# Side-chain changes in a minibinder against a phage integrase SAM-like domain-containing protein

Target, a phage integrase SAM-like domain-containing protein from Bacteroidota: MNSGYSLQRKIKANLVDYYYEFIRLNRKVGNRHLETSLDAFKNFIKNDCISLSDITENLCEGFRDYLLKKFNGETPANNFMRFKRVLQAIKKDGYFRNNSAEDVVAKAKKTNT

Starting binder: SPPMKFDGETKEELVDLYEDVTADAFAEGKIKIGKKLRRLVNQAKQTDDKDEFRSLARQILKLV

Backbone model:
């Protein structure tokens, strides 16, 4: 049985599972930082799962702003970029019609509040 | 010599990310953006100035 079964259902239901699979499939340089971005996202949503249908532009902007509070320098922007790459991979695999983070600009932190 | 670091991430790790972002742009048919990203990433690879790298990184991150 090689067609359209459990993998598509699992990935379609849960961004966090896709994110883990993306980390597993990508190369060693920077893999720790992919895990950091996922951990930050899980902490932002306070959950180990979220439906792909719940990934709105407003959610993506919220995550960007969350990263700006948690990290310094360019780290918020780099981790947000890693998040955008995962969403783009989901779009390329056909599970998103649009990447909801595509137009959300990554931001770096240089100043204190 | 030891690599530049940016809050625990090395220049090598960041360049790897920005090269992937550039490749993604070309794969999506965004040729003008891909070319601009490629130029910025090449400049970022060549610089030994930490502040210049950060400035280039910010330009890269705004294009995506």
């Amino acid at each position: 049985m090689n067609s359209g079964y459990s993998l598509q259902r699992k990935i379609k239901a849960n961004l966090v599972d896709y994110y883990y699979e993306f980390i597993r499939l990508n190369r060693k340089v920077g893999n720790r930082h992919l895990e950091t971005s996922l951990d930050a996202f899980k902490n932002f949503i306070k959950n180990d799962c979220i439906s792909l249908s719940d990934i709105t532009e407003n959610l993506c902007e919220g995550f960007r702003d969350y990263l700006l509070k948690k990290f310094n320098g360019e780290t918020p922007a780099n981790n947000f970029m890693r998040f955008k790459r995962v969403l783009q991979a989901i779009k390329k695999d056909g599970y998103f019609r649009n990447n909801s983070a595509e137009d959300v600009v990554a931001k770096a932190k240089k100043t204190n509040t | 010599s030891p690599p530049m670091k940016f809050d625990g991430e090395t220049k090598e790790e960041l360049v790897d990310l920005y090269e992937d972002v550039t490749a993604d742009a070309f794969a999506e048919g965004k040729i003008k953006i891909g070319k601009k990203l490629r130029r910025l990433v090449n400049q970022a690879k060549q610089t030994d100035d930490k502040d210049e790298f950060r400035s280039l990184a910010r330009q890269i991150l705004k294009l995506v």

All structures and binding outcomes are computed, and none has been tested experimentally.

## E9D/D16E/V21L/L61D

E9D/D16E/V21L/L61D is predicted to be strongly unfavorable relative to the starting binder. Binder Asp9 keeps the salt bridge to target Arg82, and Glu16 hydrogen-bonds to the target's Gly30 backbone. However, binder positions 21 and 61 both leave target Met81, so lost nonpolar contact may be responsible.

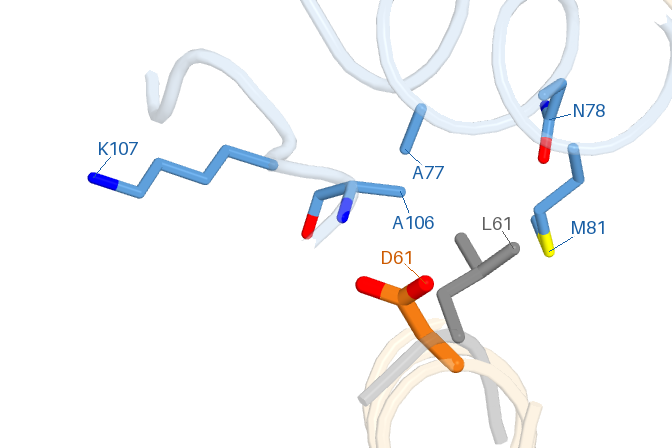
L61D near target Ala77, Met81 and Ala106, with the old side chain gray, the new one orange and target residues blue. Here and below, any dashes link polar atoms that lie close in one sampled model; some don't hold up in repeat predictions, and the text doesn't count them.

## D16E

The predicted affinity conferred by D16E alone exceeds that of the starting binder. In binder helix 1, Asp16 touches only target Val29. The longer glutamate also reaches Lys28 and hydrogen-bonds to the Val29 and Gly30 backbone, probably securing this target loop. This mutant becomes the current lead.

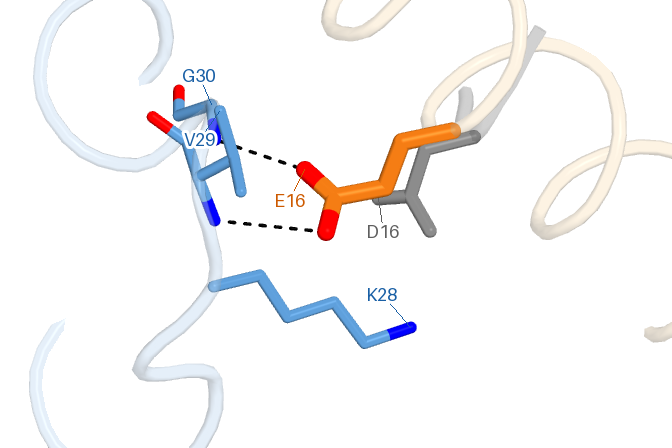
D16E beside target Lys28, Val29 and Gly30.

## E9I

Under E9I, modelled binding is far worse. Isoleucine in this binder loop still touches target His33 but cannot pair with Arg82, and binder Glu13 loses its hydrogen bond to His33. The site appears to need a carboxylate.

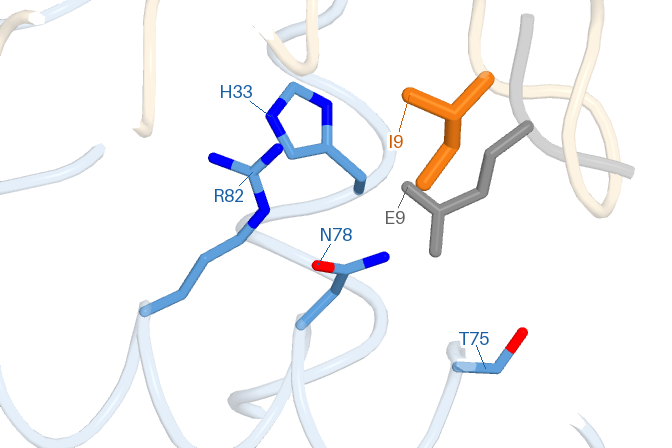
E9I near target His33 and Arg82.

## D7E/D20L/A57S/L61A

The computed verdict on D7E/D20L/A57S/L61A is improved binding. Binder Glu7 avoids the like-charge approach to target Glu74, which Ser57 now touches. Binder Leu20 rests against target Arg85 but gives up salt bridges to it and Lys28, while Ala61 only grazes the Met81 surface. No single change can be credited, and all four enter the current lead.

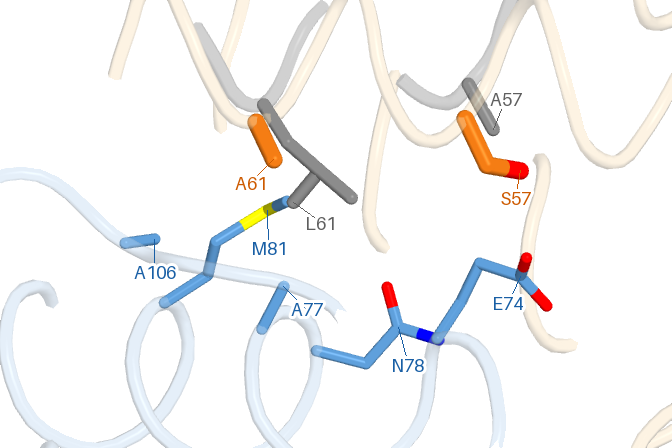
L61A and A57S near target Glu74, Ala77 and Met81.

## L14I/V21D/E28I/R54K

L14I/V21D/E28I/R54K greatly weakens predicted binding, leaving no reliable placement on the target. In the current lead, binder Val21 lies against target Met81 and Arg85. A charge beside the methionine may be costly, although the other changes also alter interface residues.

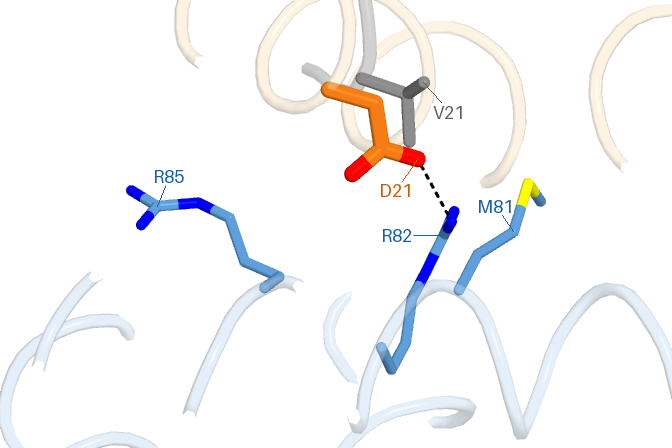
V21D with target Met81, Arg82 and Arg85.

## E9D/E13K/E28D/V64A

The binder is changed by E9D/E13K/E28D/V64A, and predicted binding is impaired. Binder Lys13 loses the glutamate's salt bridge to target Arg32 and hydrogen bond to His33, while Asp9 keeps Arg82 but leaves His33. These losses plausibly outweigh binder Asp28's new bonds to target Gln88 and Lys92. Binder Ala64 preserves the valine's contacts.

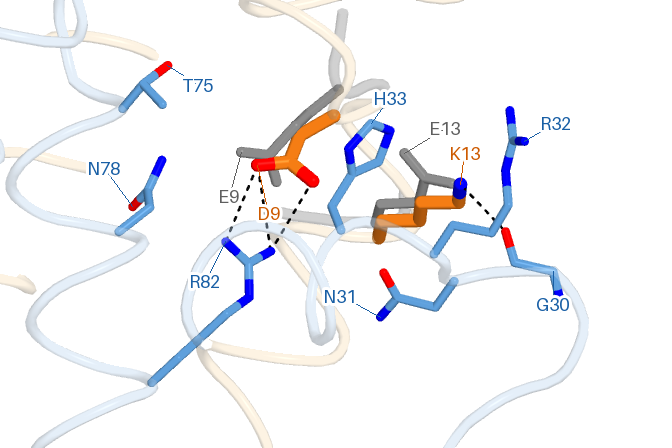
E13K and E9D near target Arg32, His33 and Arg82.

## F6Y/E9R/L17I/L20R

F6Y/E9R/L17I/L20R is strongly unfavorable in the model, which finds no dependable complex. Arginines at binder positions 9 and 20 would face target Arg82 and Arg85, making charge repulsion a likely contributor.

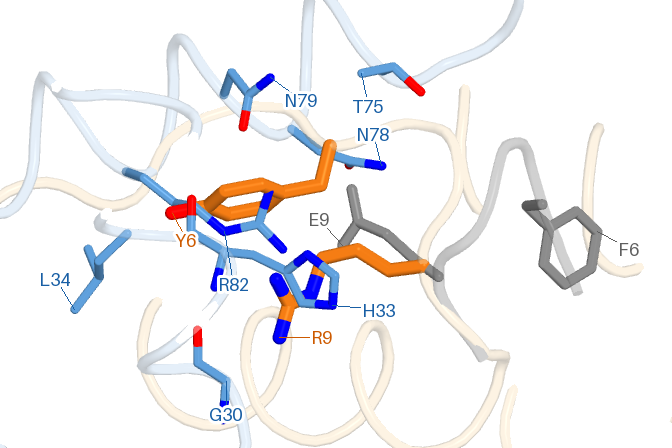
E9R and F6Y, overlaid on the earlier design's pose, near target His33, Thr75 and Arg82.

## L14M/L17E/E28D/K30Y

The expected affinity of L14M/L17E/E28D/K30Y trails that of the current lead by a wide margin. Binder Glu17 forms salt bridges to target Arg82 and Arg85, and Asp28 to Lys92. Yet binder Tyr30 forfeits the lysine's pairing with target Glu102, and contacts with target His33 and Asn78 fade. Added salt bridges may not repay the cost of placing a charge beside target Met81.

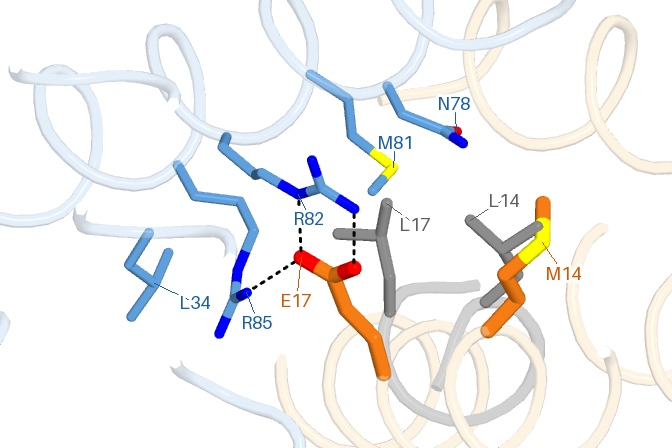
L17E and L14M near target Asn78, Met81, Arg82 and Arg85.

## L17F

Under L17F, predicted binding is essentially unaffected. The leucine in binder helix 1 meets target Asn78 and Arg82, whereas the ring spans Met81, Arg82 and Arg85. Binder Leu14 and Val21 each lose contact, perhaps offsetting the gain. The current lead keeps leucine.

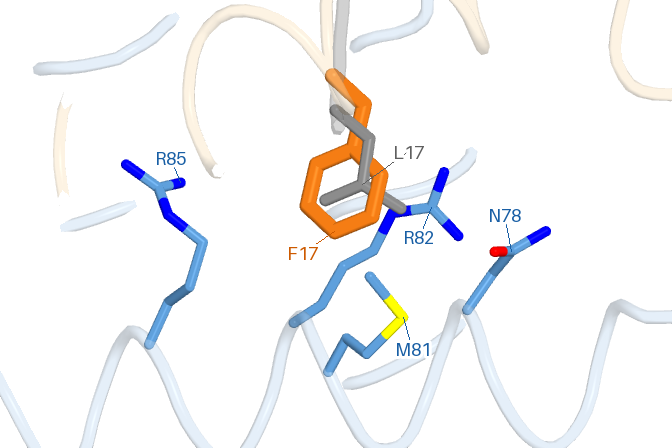
L17F among target Asn78, Met81, Arg82 and Arg85.

## L14D/V21W/D24F/R54Y

The computed verdict on L14D/V21W/D24F/R54Y is sharply reduced binding, with no trustworthy docked arrangement. Binder Phe24 cannot replace the aspartate's salt bridge to target Arg85, and Trp21 may crowd target Met81, but the cause is unresolved.

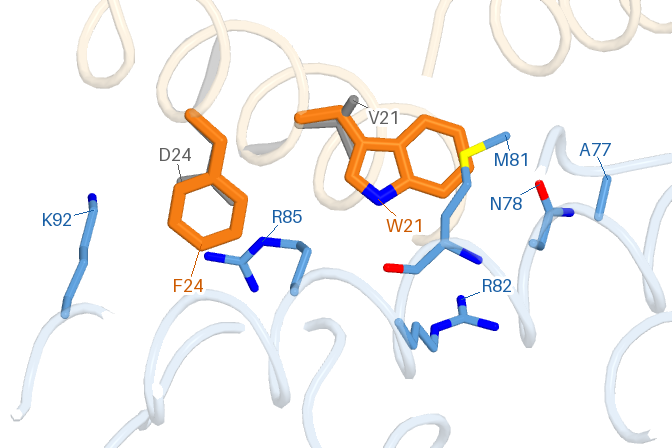
D24F and V21W, overlaid on the earlier design's pose, near target Met81 and Arg85.

## V21M/E28D/K30V/S57A

V21M/E28D/K30V/S57A greatly weakens modelled binding, and the binder's placement is uncertain. Binder Val30 cannot pair with target Glu102, and Met21 may fit poorly against target Met81. Every replacement of binder Val21 so far accompanies a large predicted loss, though always alongside other changes.

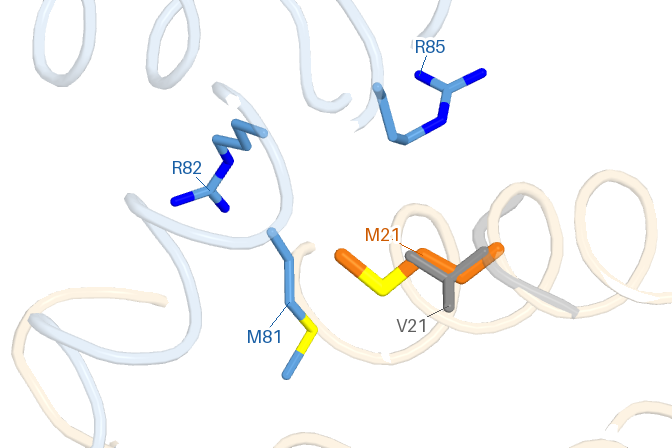
V21M, overlaid on the earlier design's pose, with target Met81, Arg82 and Arg85.

## E7I

With E7I, what follows for binding is a predicted impairment. Both side chains touch target Asn72, so the contacts do not explain the result. This binder loop position may simply prefer a polar residue.

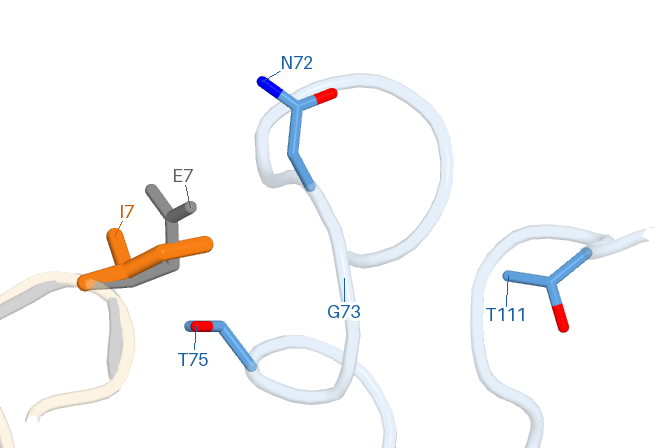
E7I near target Asn72, Gly73 and Thr75.

## F6Y/E7D/L17F/A44M

F6Y/E7D/L17F/A44M is predicted to be favorable. Binder Phe17 now spans target Gly30, Asn78, Met81 and Arg82, while binder Glu12 and Leu20 gain contact with the target's Val29–Gly30 loop. Binder Tyr6 and Met44 make no persistent contact, and Asp7 again approaches the like charge of target Glu74. Because L17F alone is neutral, the gain appears to depend on its companions. This mutant becomes the current lead.

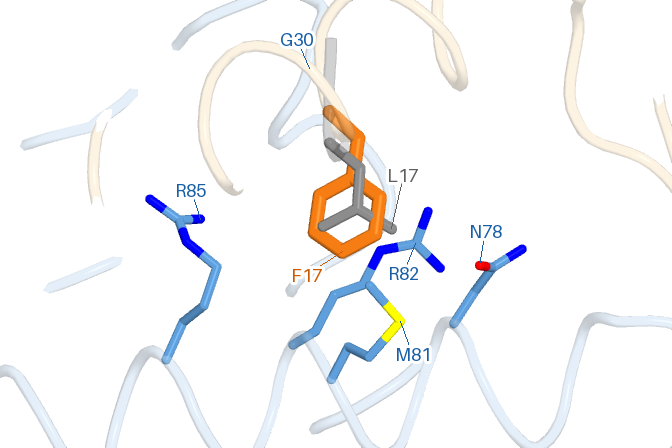
L17F with target Gly30, Asn78, Met81 and Arg82.

## E28D/K32E/K50P/S57A

The predicted affinity of E28D/K32E/K50P/S57A trails that of the current lead. Binder Asp28 trades contact with target Gln88 for a salt bridge to Lys92, and position 57 remains marginal. Binder positions 32 and 50 lie off the interface, so an indirect effect, such as proline disturbing helix 3, is possible.

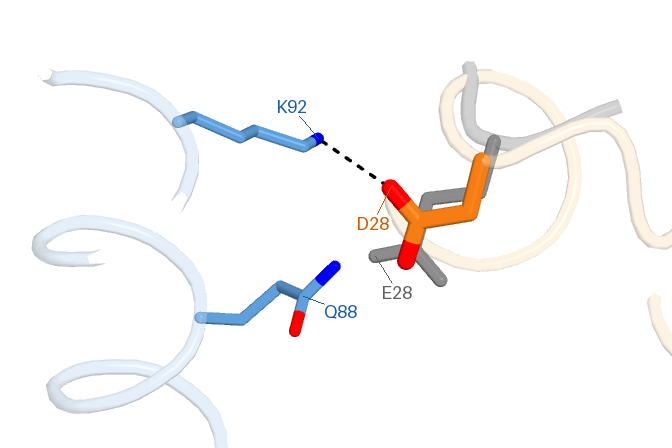
E28D near target Gln88 and Lys92.

## E16K

Under E16K, modelled binding is worse. Binder Lys16 loses target Val29, and binder Glu12, Phe17 and Leu20 also disengage from that loop. Lysine cannot accept backbone hydrogen bonds and may be repelled by target Lys28.

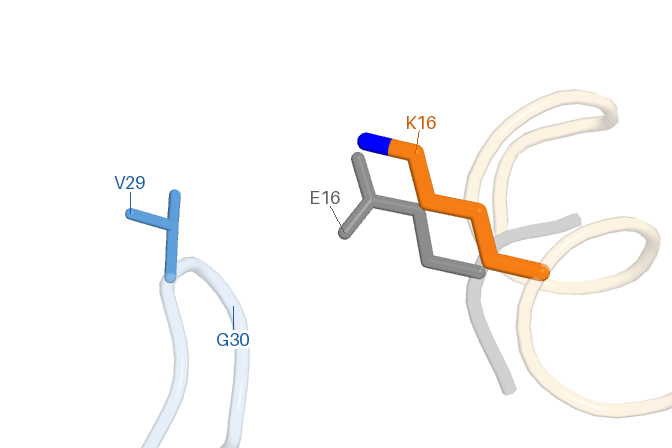
E16K beside target Val29 and Gly30.

## E12D/E16W/L20M/R58L

The computed verdict on E12D/E16W/L20M/R58L is much reduced binding. Binder Trp16 still touches target Val29, but Asp12 only brushes it, and Met20 leaves target Gly30 and Arg85. Binder Leu58 abandons the salt bridge to target Glu74, and Glu13 loses target Arg32 and His33. The damage is probably spread over several sites.

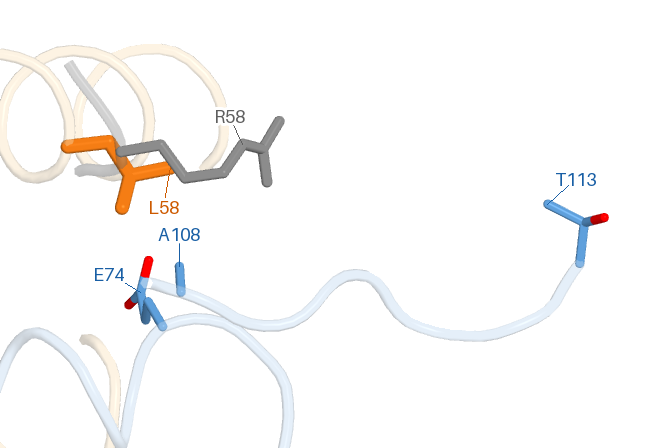
R58L near target Glu74 and Ala108.

## E16D/Y18Q/L20I/R54H

E16D/Y18Q/L20I/R54H greatly weakens predicted binding. Binder Gln18 loses the tyrosine's hydrogen bond to target Asn78, and His54 loses the arginine's salt bridge to target Glu74. Binder Asp16 and Ile20 withdraw from the target's Val29–Gly30 loop, consistent with the earlier advantage of Glu16.

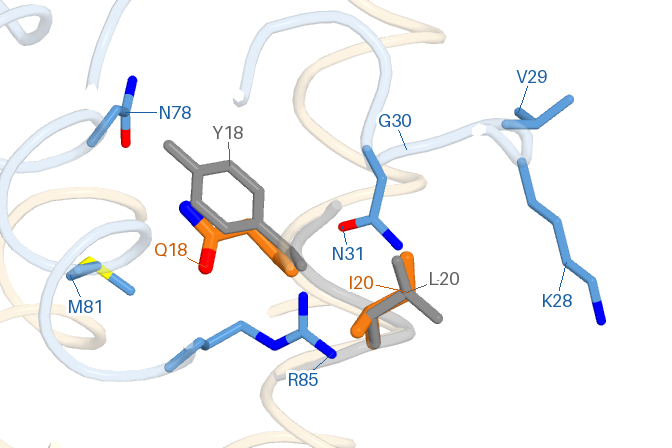
L20I and Y18Q near target Gly30, Asn78 and Arg85.

## K62A

The binder is changed by K62A, and predicted binding is impaired. Lys62 in binder helix 3 has no lasting target contact, and alanine only skims target Val105 and Lys107. Distant binder residues Glu12 and Glu13 lose contact with target Val29 and His33, respectively. The effect seems indirect, and its origin is unclear.

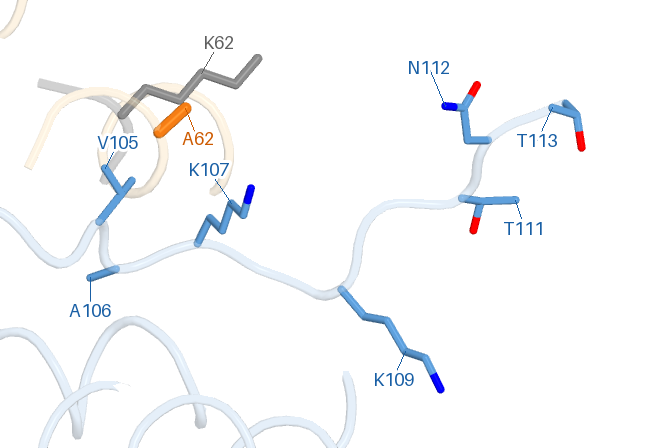
K62A near target Val105 and Lys107.

## The final design and what the target favors

The best design is the F6Y/E7D/L17F/A44M mutant. Relative to the start, it carries F6Y/D16E/L17F/D20L/A44M/A57S/L61A and is predicted to bind far better, with a confidently modelled interface.

Final binder: SPPMKYDGETKEELVEFYELVTADAFAEGKIKIGKKLRRLVNQMKQTDDKDEFRSLSRQIAKLV

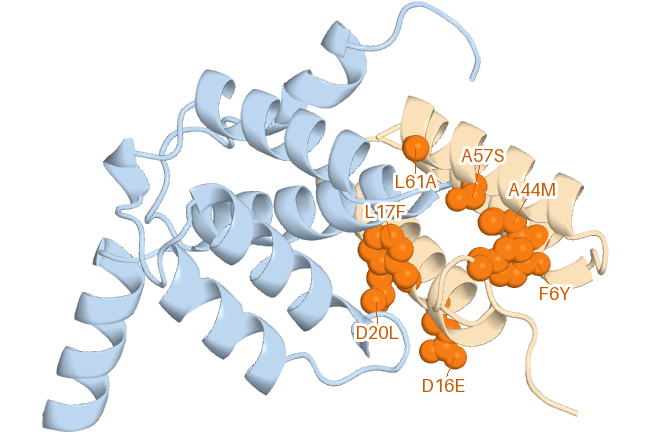
The final complex, with the target pale blue, the binder pale orange and side chains that differ from the start as orange spheres.

The predictions favor acidic binder residues facing the target's basic surface and adjoining loop: Glu9 at Arg82, Glu13 at Arg32 and His33, Glu16 at Val29, and Asp24 at Arg85. Single changes support positions 9 and 16 most directly. In the center, they favor leucine or phenylalanine at binder position 17, with Leu20, Val21 and Val64, over the target's Met81–Arg85 surface, and binder Tyr18 hydrogen-bonded to target Asn78. Target Glu74 is matched by binder Arg54 and Arg58.

The predictions disfavor positive charge at binder positions 9, 13 and 16, isoleucine at 7 or 9, charged residues against target Met81, and removal of binder Lys62, although several of these preferences rest on combined changes. A new salt bridge does not ensure better predicted binding when established contacts are lost with it.